# Shaping a nanobody against an Acetatifactor DUF302 protein

The target is a DUF302 domain-containing protein from Acetatifactor, possibly just one domain of it. The binder, a 118-residue nanobody, meets a site made of strands and neighbouring loops and helices.

Target sequence: MDRLAENQYKLDININQMKKVGFKFDHELEEYVYKFPVYKYNGIPLIFCKLGIDEDTKRIWFNVCDSNNILYSPYYYKEFGKNRIIPQIEKEILKVLNKLKATKVN

Starting nanobody: EVQLVESGGGLVQPGGSLRLSCAASGYTRGIRITGWYRQAPGKGREFVAAIDRFGGKIYADSVKGRFTISRDNSKNTVYLQMNSLRAEDTAVYYCAASPAGSFSMDYWGQGTQVTVSS

A model of the two together, with the target as the first chain:
């Protein structure tokens, strides 16, 4: 199963459009970030995606982290085929990319 | 092109602390992940910690609770605060950076020596 590739989608919107769709300015990062849950257990969000847009290329990038801002290591380190949570994470990311009307590069 | 320069290494007693710095220059806007690796004599290079563009962090199990990675965007610098140091933390510490959302590191610093000895 192919993992959703970062830097393979574009979203060409300006700051006013970012604010309208739900991006919020993160003062520590000094960037606009769209944060959303990608996995819940018993209704409690446990894993989140933070998504941003490269201002120069308009390509999106994102991470997958827990509520303490620790990267969700199975997403990054190869528990891939045996971790049932990863397909759910990628499904939720794709839903958001589609909602934002991001387009695949190439 | 990105250049990475580590600093802050040195000699410290067990239980002591050091803070390593990794200053980045060049096209730093392209960096997605910055991390620290270390290599002890006679061993392979091992992952220590990383921080991504959104402040997401990850640590090797051997350093969790003792090491903290952080970033100062205004200085294009990533820090590794190392507390409760042990003899087994002795290594050359390397800063590395990836332009992708993976740990495939394209850019490497020259390394800084950390020695923990009584």
């Amino acid at each position: 199963m192919d993992r959703l590739a970062e830097n393979q989608y574009k979203l060409d919107i300006n700051i006013n459009q970012m604010k309208k769709v739900g991006f919020k300015f993160d003062h520590e990062l000094e960037e606009y970030v769209y944060k959303f849950p990608v996995y819940k257990y018993n209704g409690i969000p446990l894993i989140f995606c933070k998504l941003g847009i490269d201002e120069d290329t308009k390509r999106i990038w994102f991470n997958v982290c827990d509520s303490n801002n620790i990267l969700y290591s199975p997403y990054y380190y190869k528990e891939f085929g045996k971790n049932r949570i990863i397909p759910q994470i990628e499904k939720e990311i794709l839903k958001v990319l589609n909602k934002l009307k991001a387009t695949k590069v190439n | 092109e990105v250049q990475l320069v580590e600093s802050g290494g040195g000699l410290v007693q067990p239980g002591g602390s050091l803070r390593l710095s990794c200053a980045a220059s060049g096209y730093t806007r392209g960096i997605r992940i910055t991390g620290w690796y270390r290599q002890a004599p006679g061993k392979g290079r091992e992952f220590v910690a990383a921080i991504d563009r959104f402040g997401g962090k990850i640590y090797a199990d051997s350093v969790k609770g003792r090491f903290t990675i952080s970033r100062d965007n205004s200085k294009n610098t990533v820090y590794l605060q190392m507390n409760s140091l042990r003899a087994e933390d002795t290594a050359v510490y390397y800063c590395a950076a990836s332009p992708a959302g993976s740990f495939s590191m394209d850019y490497w610093g020259q390394g800084t020596q950390v020695t923990v000895s009584s």

Every structure here, and every gain, loss or tie, is computed rather than measured. Numbering runs sequentially along each chain, with no antibody scheme. Mutations are always in the nanobody, and each design is compared with the parent, the best so far.

## 1. Y59Q

Is Y59Q favourable for binding, given that Tyr59 in CDR2 has no lasting target contact? It is predicted to be neutral. Glutamine makes no steady contact either, and the parent stays.

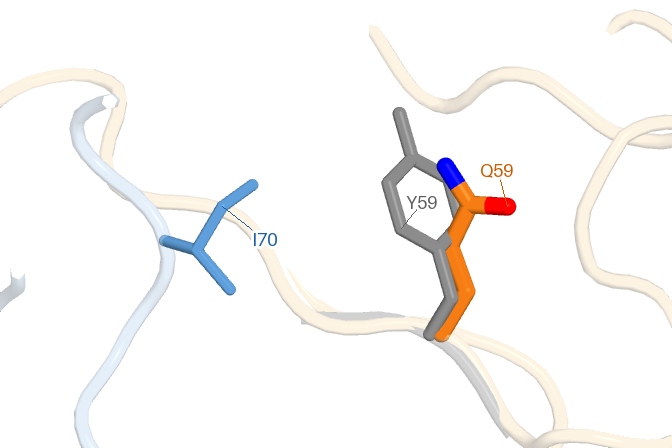
Y59Q near target Ile70, with the old side chain gray, the new one orange and target residues blue. Throughout, dashed lines are the polar contacts of just the one model drawn; the description keeps to bonds found in a majority of the models.

## 2. G56R

Gly56 in CDR2 grazes target Asn63, Asn69 and Leu71. Does G56R improve recognition? No, predicted recognition is far worse. No reliable pose emerges, perhaps because arginine is too long for this space.

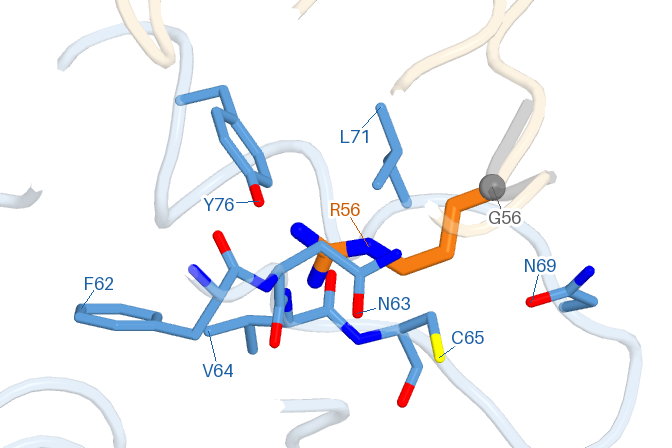
G56R laid onto the parent's pose, near target Asn63, Asn69 and Leu71.

## 3. R53L/G56K

Arg53 in CDR2 forms a salt bridge with target Glu31 and rests against Trp61, while Gly56 makes only glancing contacts. Does R53L/G56K weaken binding? Yes, severely in the prediction, which finds no convincing pose. Losing the salt bridge, crowding position 56, or both could be responsible.

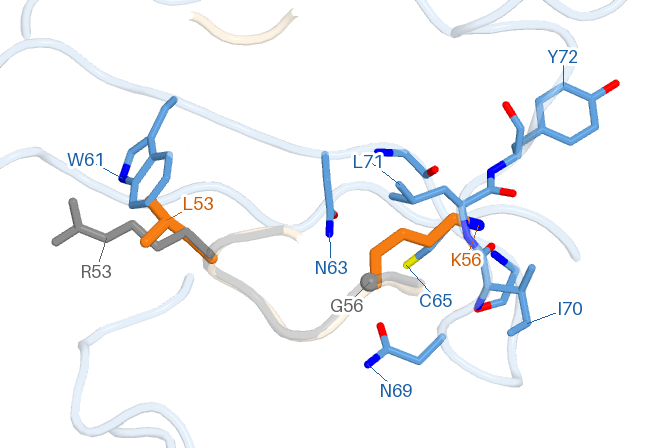
R53L/G56K laid onto the parent's pose, near target Trp61, Asn63, Asn69 and Leu71.

## 4. G56A/P99L

Gly56 skims the target, and Pro99 in CDR3 has no steady contact. Should we expect G56A/P99L to boost binding? Yes, a boost is predicted, and this becomes the parent. Ala56 packs against target Asn69 and Leu71, while Leu99 finds no firm partner. Binder Asp52 shifts its packing from target Asn63 to Leu71, and binder Ile58 leaves target Tyr77. The methyl group plausibly fills a small gap, though neither mutation is tested alone.

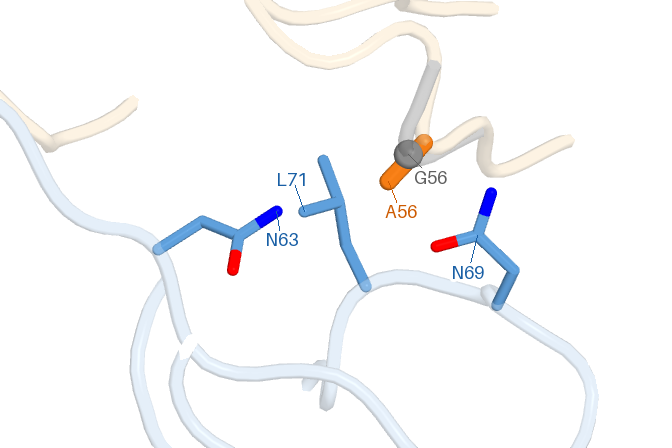
G56A with target Asn63, Asn69 and Leu71.

## 5. S102T

Ser102 in CDR3 brushes target Glu6 and Tyr76. What happens with S102T? Predicted binding increases, and the mutation is kept. Thr102 packs against target Ala5 and Glu6, although binder Asp52 loses its packing with Leu71. The extra methyl probably improves the fit against this helix.

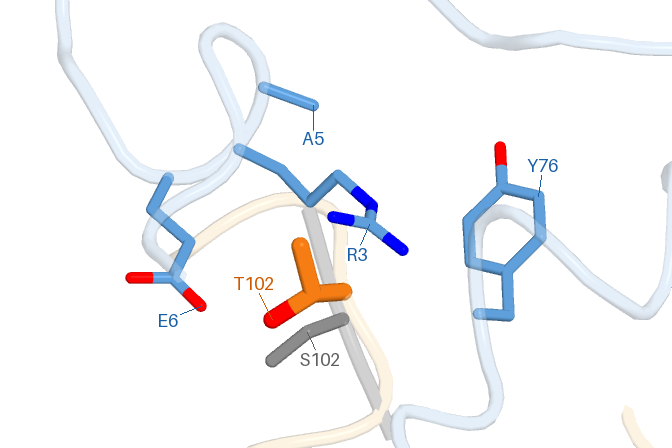
S102T with target Ala5, Glu6 and Tyr76.

## 6. K57T

Lys57 in CDR2 makes backbone-to-backbone hydrogen bonds with target Asn69 and Leu71. Does the K57T design bind more tightly than the parent? No, predicted binding is essentially unchanged, and lysine stays. Threonine keeps both bonds, which need no particular side chain.

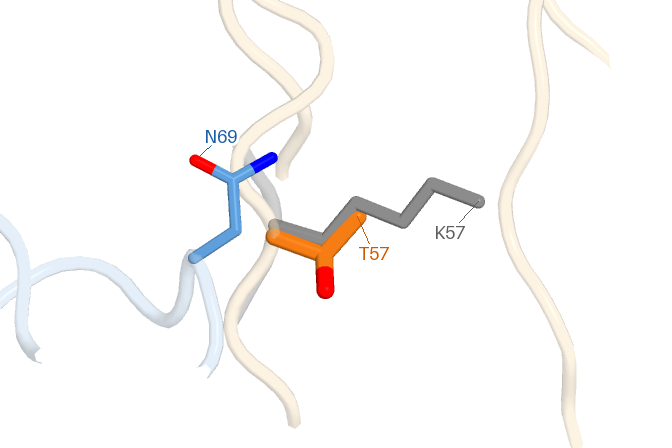
K57T beside target Asn69.

## 7. A56I

Ala56 nestles against target Asn69 and Leu71. Is A56I favourable? It is predicted to be unfavourable. Ile56 keeps those partners and, along with binder Ile58, reaches target Ile70, but binder Lys57 loses its backbone bond to Asn69. The branched side chain may wedge the backbones apart.

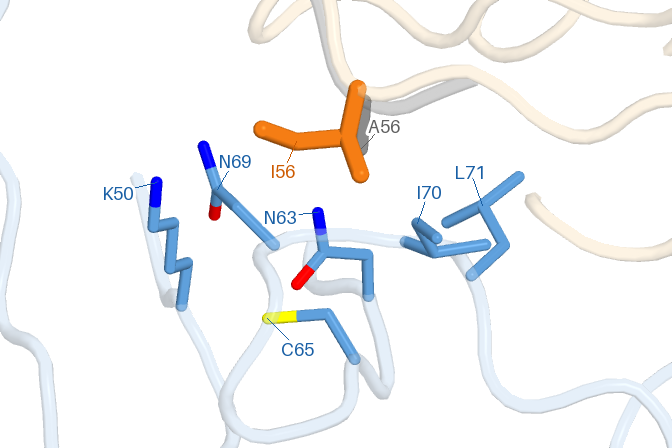
A56I with target Asn69, Ile70 and Leu71.

## 8. L99N

Leu99 in CDR3 only just reaches target Gln8. Does L99N improve recognition? No, predicted recognition is unaffected, so leucine stays. Asn99 hydrogen-bonds to Gln8 through its backbone, but this peripheral contact appears to add little.

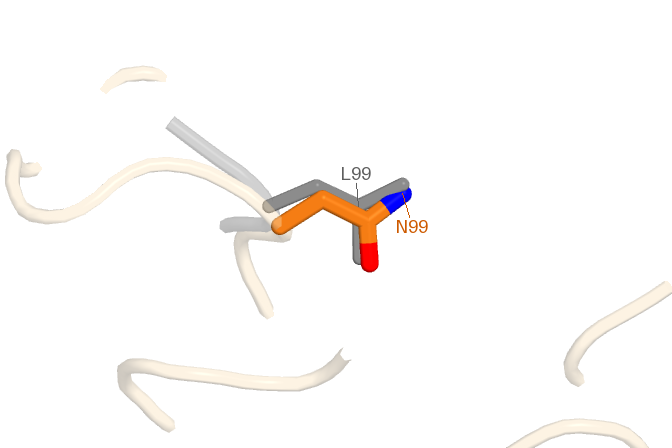
L99N, with no target residue close enough to draw.

## 9. F54E

Phe54 in CDR2 lies against target Leu29, Val33, Lys50, Leu51, Gly52, Trp61, Phe62 and Asn63. Does F54E weaken binding? Yes, the predicted loss is large. Glu54 still touches Leu29 and forms a salt bridge with Lys50, but sits near the like charges of target Asp26 and Glu28. The pose shifts: binder Tyr27 gains bonds to target Asp54 and Asp56, while several CDR2 contacts disappear. A charged group seems a poor substitute for a ring in this largely nonpolar pocket.

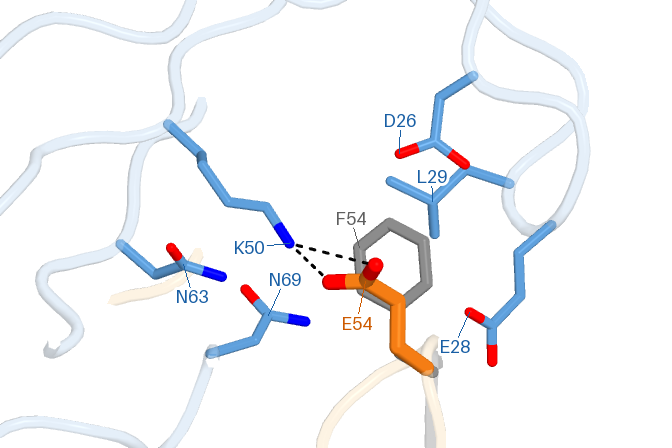
F54E with the parent laid onto the new pose, near target Asp26, Glu28, Leu29 and Lys50.

## 10. F54Y/G55D

Phe54 occupies that pocket, and neighbouring Gly55 grazes target Asn69. Should we expect a boost from F54Y/G55D? No, expect a decline. Tyr54 hydrogen-bonds to the target backbone at Gly52 and Trp61, and both new residues bond to Asn69 through their own backbones. Yet the ring now packs only against target Leu29, Lys50 and Asn63. The bonds may not repay the lost packing, though Asp55 could share the blame.

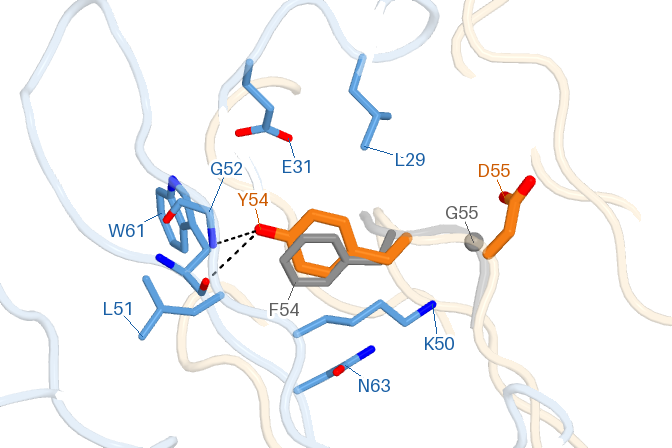
F54Y/G55D with target Leu29, Lys50, Gly52, Trp61 and Asn63.

## 11. R32N

Arg32 in CDR1 leans on target Trp61 and hydrogen-bonds to the backbone of Asn7. What does R32N do? Predicted binding increases, making this the parent. Asn32 keeps the Trp61 contact and hydrogen-bonds to target Asn63. Binder Ile33 and Asp52 also pack against Asn63, and binder Gly30 gains a backbone bond to Trp61, although Arg29 loses its salt bridge to target Asp56. The shorter side chain probably lets CDR1 settle against the strand.

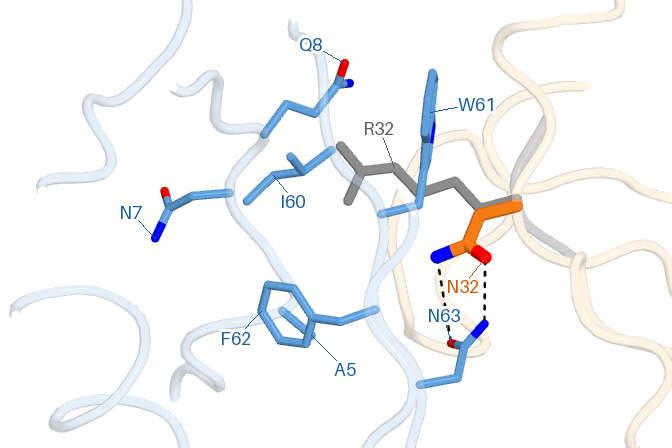
R32N with target Asn7, Trp61 and Asn63.

## 12. S104H

Ser104 in CDR3 has no steady partner. Does the S104H design bind more tightly? No, it is predicted to bind about as well as the parent, which stays. Histidine finds no lasting contact either.

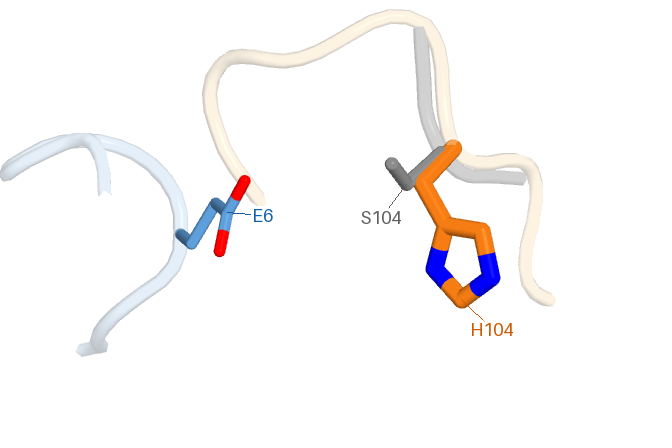
S104H near target Glu6.

## 13. I33T

Ile33 in CDR1 packs against target Asn63 and Tyr76. Is I33T favourable? The prediction is unfavourable. Threonine hardly reaches either residue, and new hydrogen bonds from binder Thr102 and Ser104 to target Glu6 do not compensate. Isoleucine's nonpolar bulk seems to matter here.

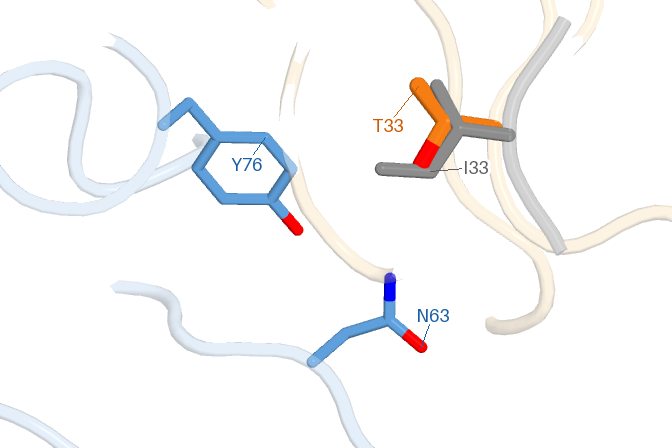
I33T with target Asn63 and Tyr76.

## 14. Y59L

Tyr59 still has no steady hold on the target. Does Y59L improve recognition? No change is predicted, and tyrosine stays. Leucine, like glutamine, finds no partner, suggesting that this position contributes little.

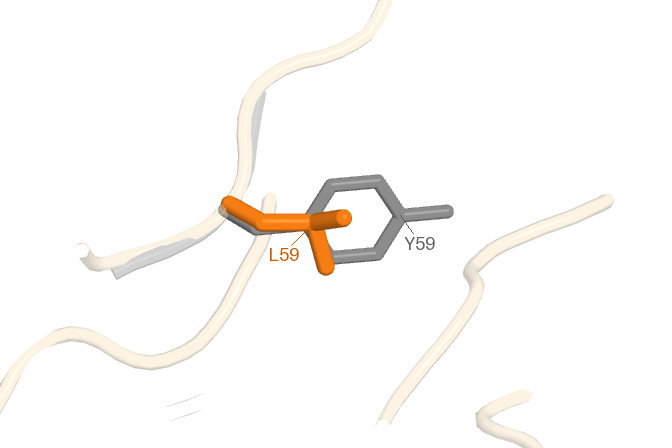
Y59L, with no target residue within drawing range.

## 15. G30S/N32R

In CDR1, Gly30 bonds through its backbone to target Trp61, while Asn32 touches Trp61 and bonds to Asn63. Does G30S/N32R weaken binding? Yes, according to the prediction. Ser30 has no steady contact, Arg32 keeps only Trp61, and binder Ile33 and Asp52 lose their packing against Asn63. Restoring arginine probably undoes the gain from design 11, leaving serine's share unclear.

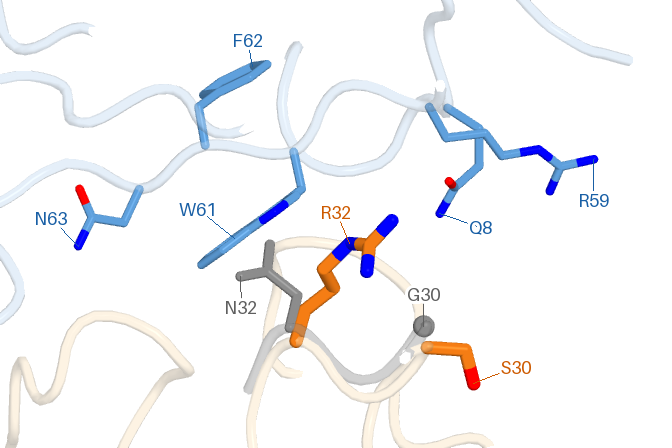
G30S/N32R with target Trp61 and Asn63.

## 16. N32M/F54V

Asn32 contacts target Trp61 and Asn63, and Phe54 fills its pocket. Should we expect N32M/F54V to boost binding? No, expect a steep decline. Met32 touches Trp61 but lacks the Asn63 bond, and Val54 reaches only target Leu29 and Trp61. Binder Gly30, Ile33 and Asp52 also lose contacts, while Arg29 and Thr102 gain some. An underfilled pocket and a loosened CDR1 may both contribute.

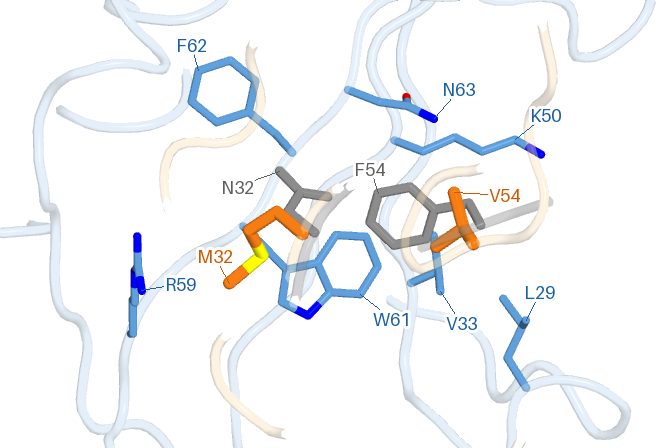
N32M/F54V with target Leu29, Val33, Trp61 and Asn63.

## What does this target want from a binder?

The best design is design 11, carrying R32N/G56A/P99L/S102T. It is predicted to bind far better than the start, with a confidently modelled interface.

Final nanobody: EVQLVESGGGLVQPGGSLRLSCAASGYTRGINITGWYRQAPGKGREFVAAIDRFGAKIYADSVKGRFTISRDNSKNTVYLQMNSLRAEDTAVYYCAASLAGTFSMDYWGQGTQVTVSS

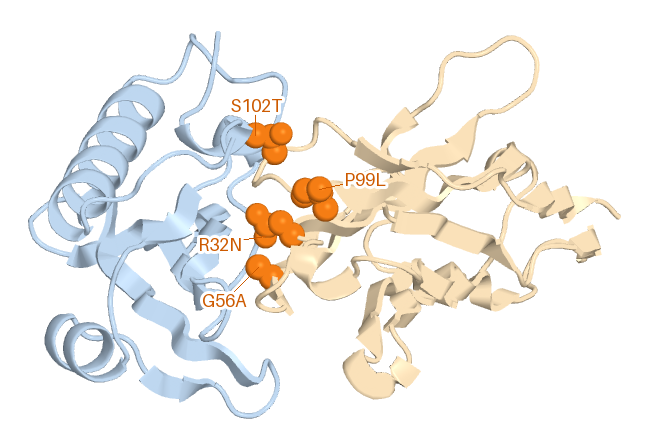
The final complex, with the target pale blue, the binder pale orange and side chains that differ from the start as orange spheres.

The predictions favour a CDR2 anchored by Phe54 in the pocket lined by target Leu29, Val33 and Trp61. Binder position 56 suits a small side chain such as alanine, which leaves room for the backbone bonds from position 57 to target Asn69 and Leu71. Binder Arg53 pairs with target Glu31, though its worth is never tested alone.

In CDR1, the predictions favour short, polar Asn32 and nonpolar Ile33 around target Asn63. In CDR3, they favour Thr102 against target Ala5 and Glu6, while Phe103, never mutated, rests on target Leu71, Tyr76 and Tyr77. The side chains tried singly at binder positions 57, 59, 99 and 104 make little difference.

The modelled losses argue against bulk at position 56, arginine at 32, a smaller polar residue at 33 and replacing Phe54, especially with an acid. They also warn against trading close packing for extra hydrogen bonds.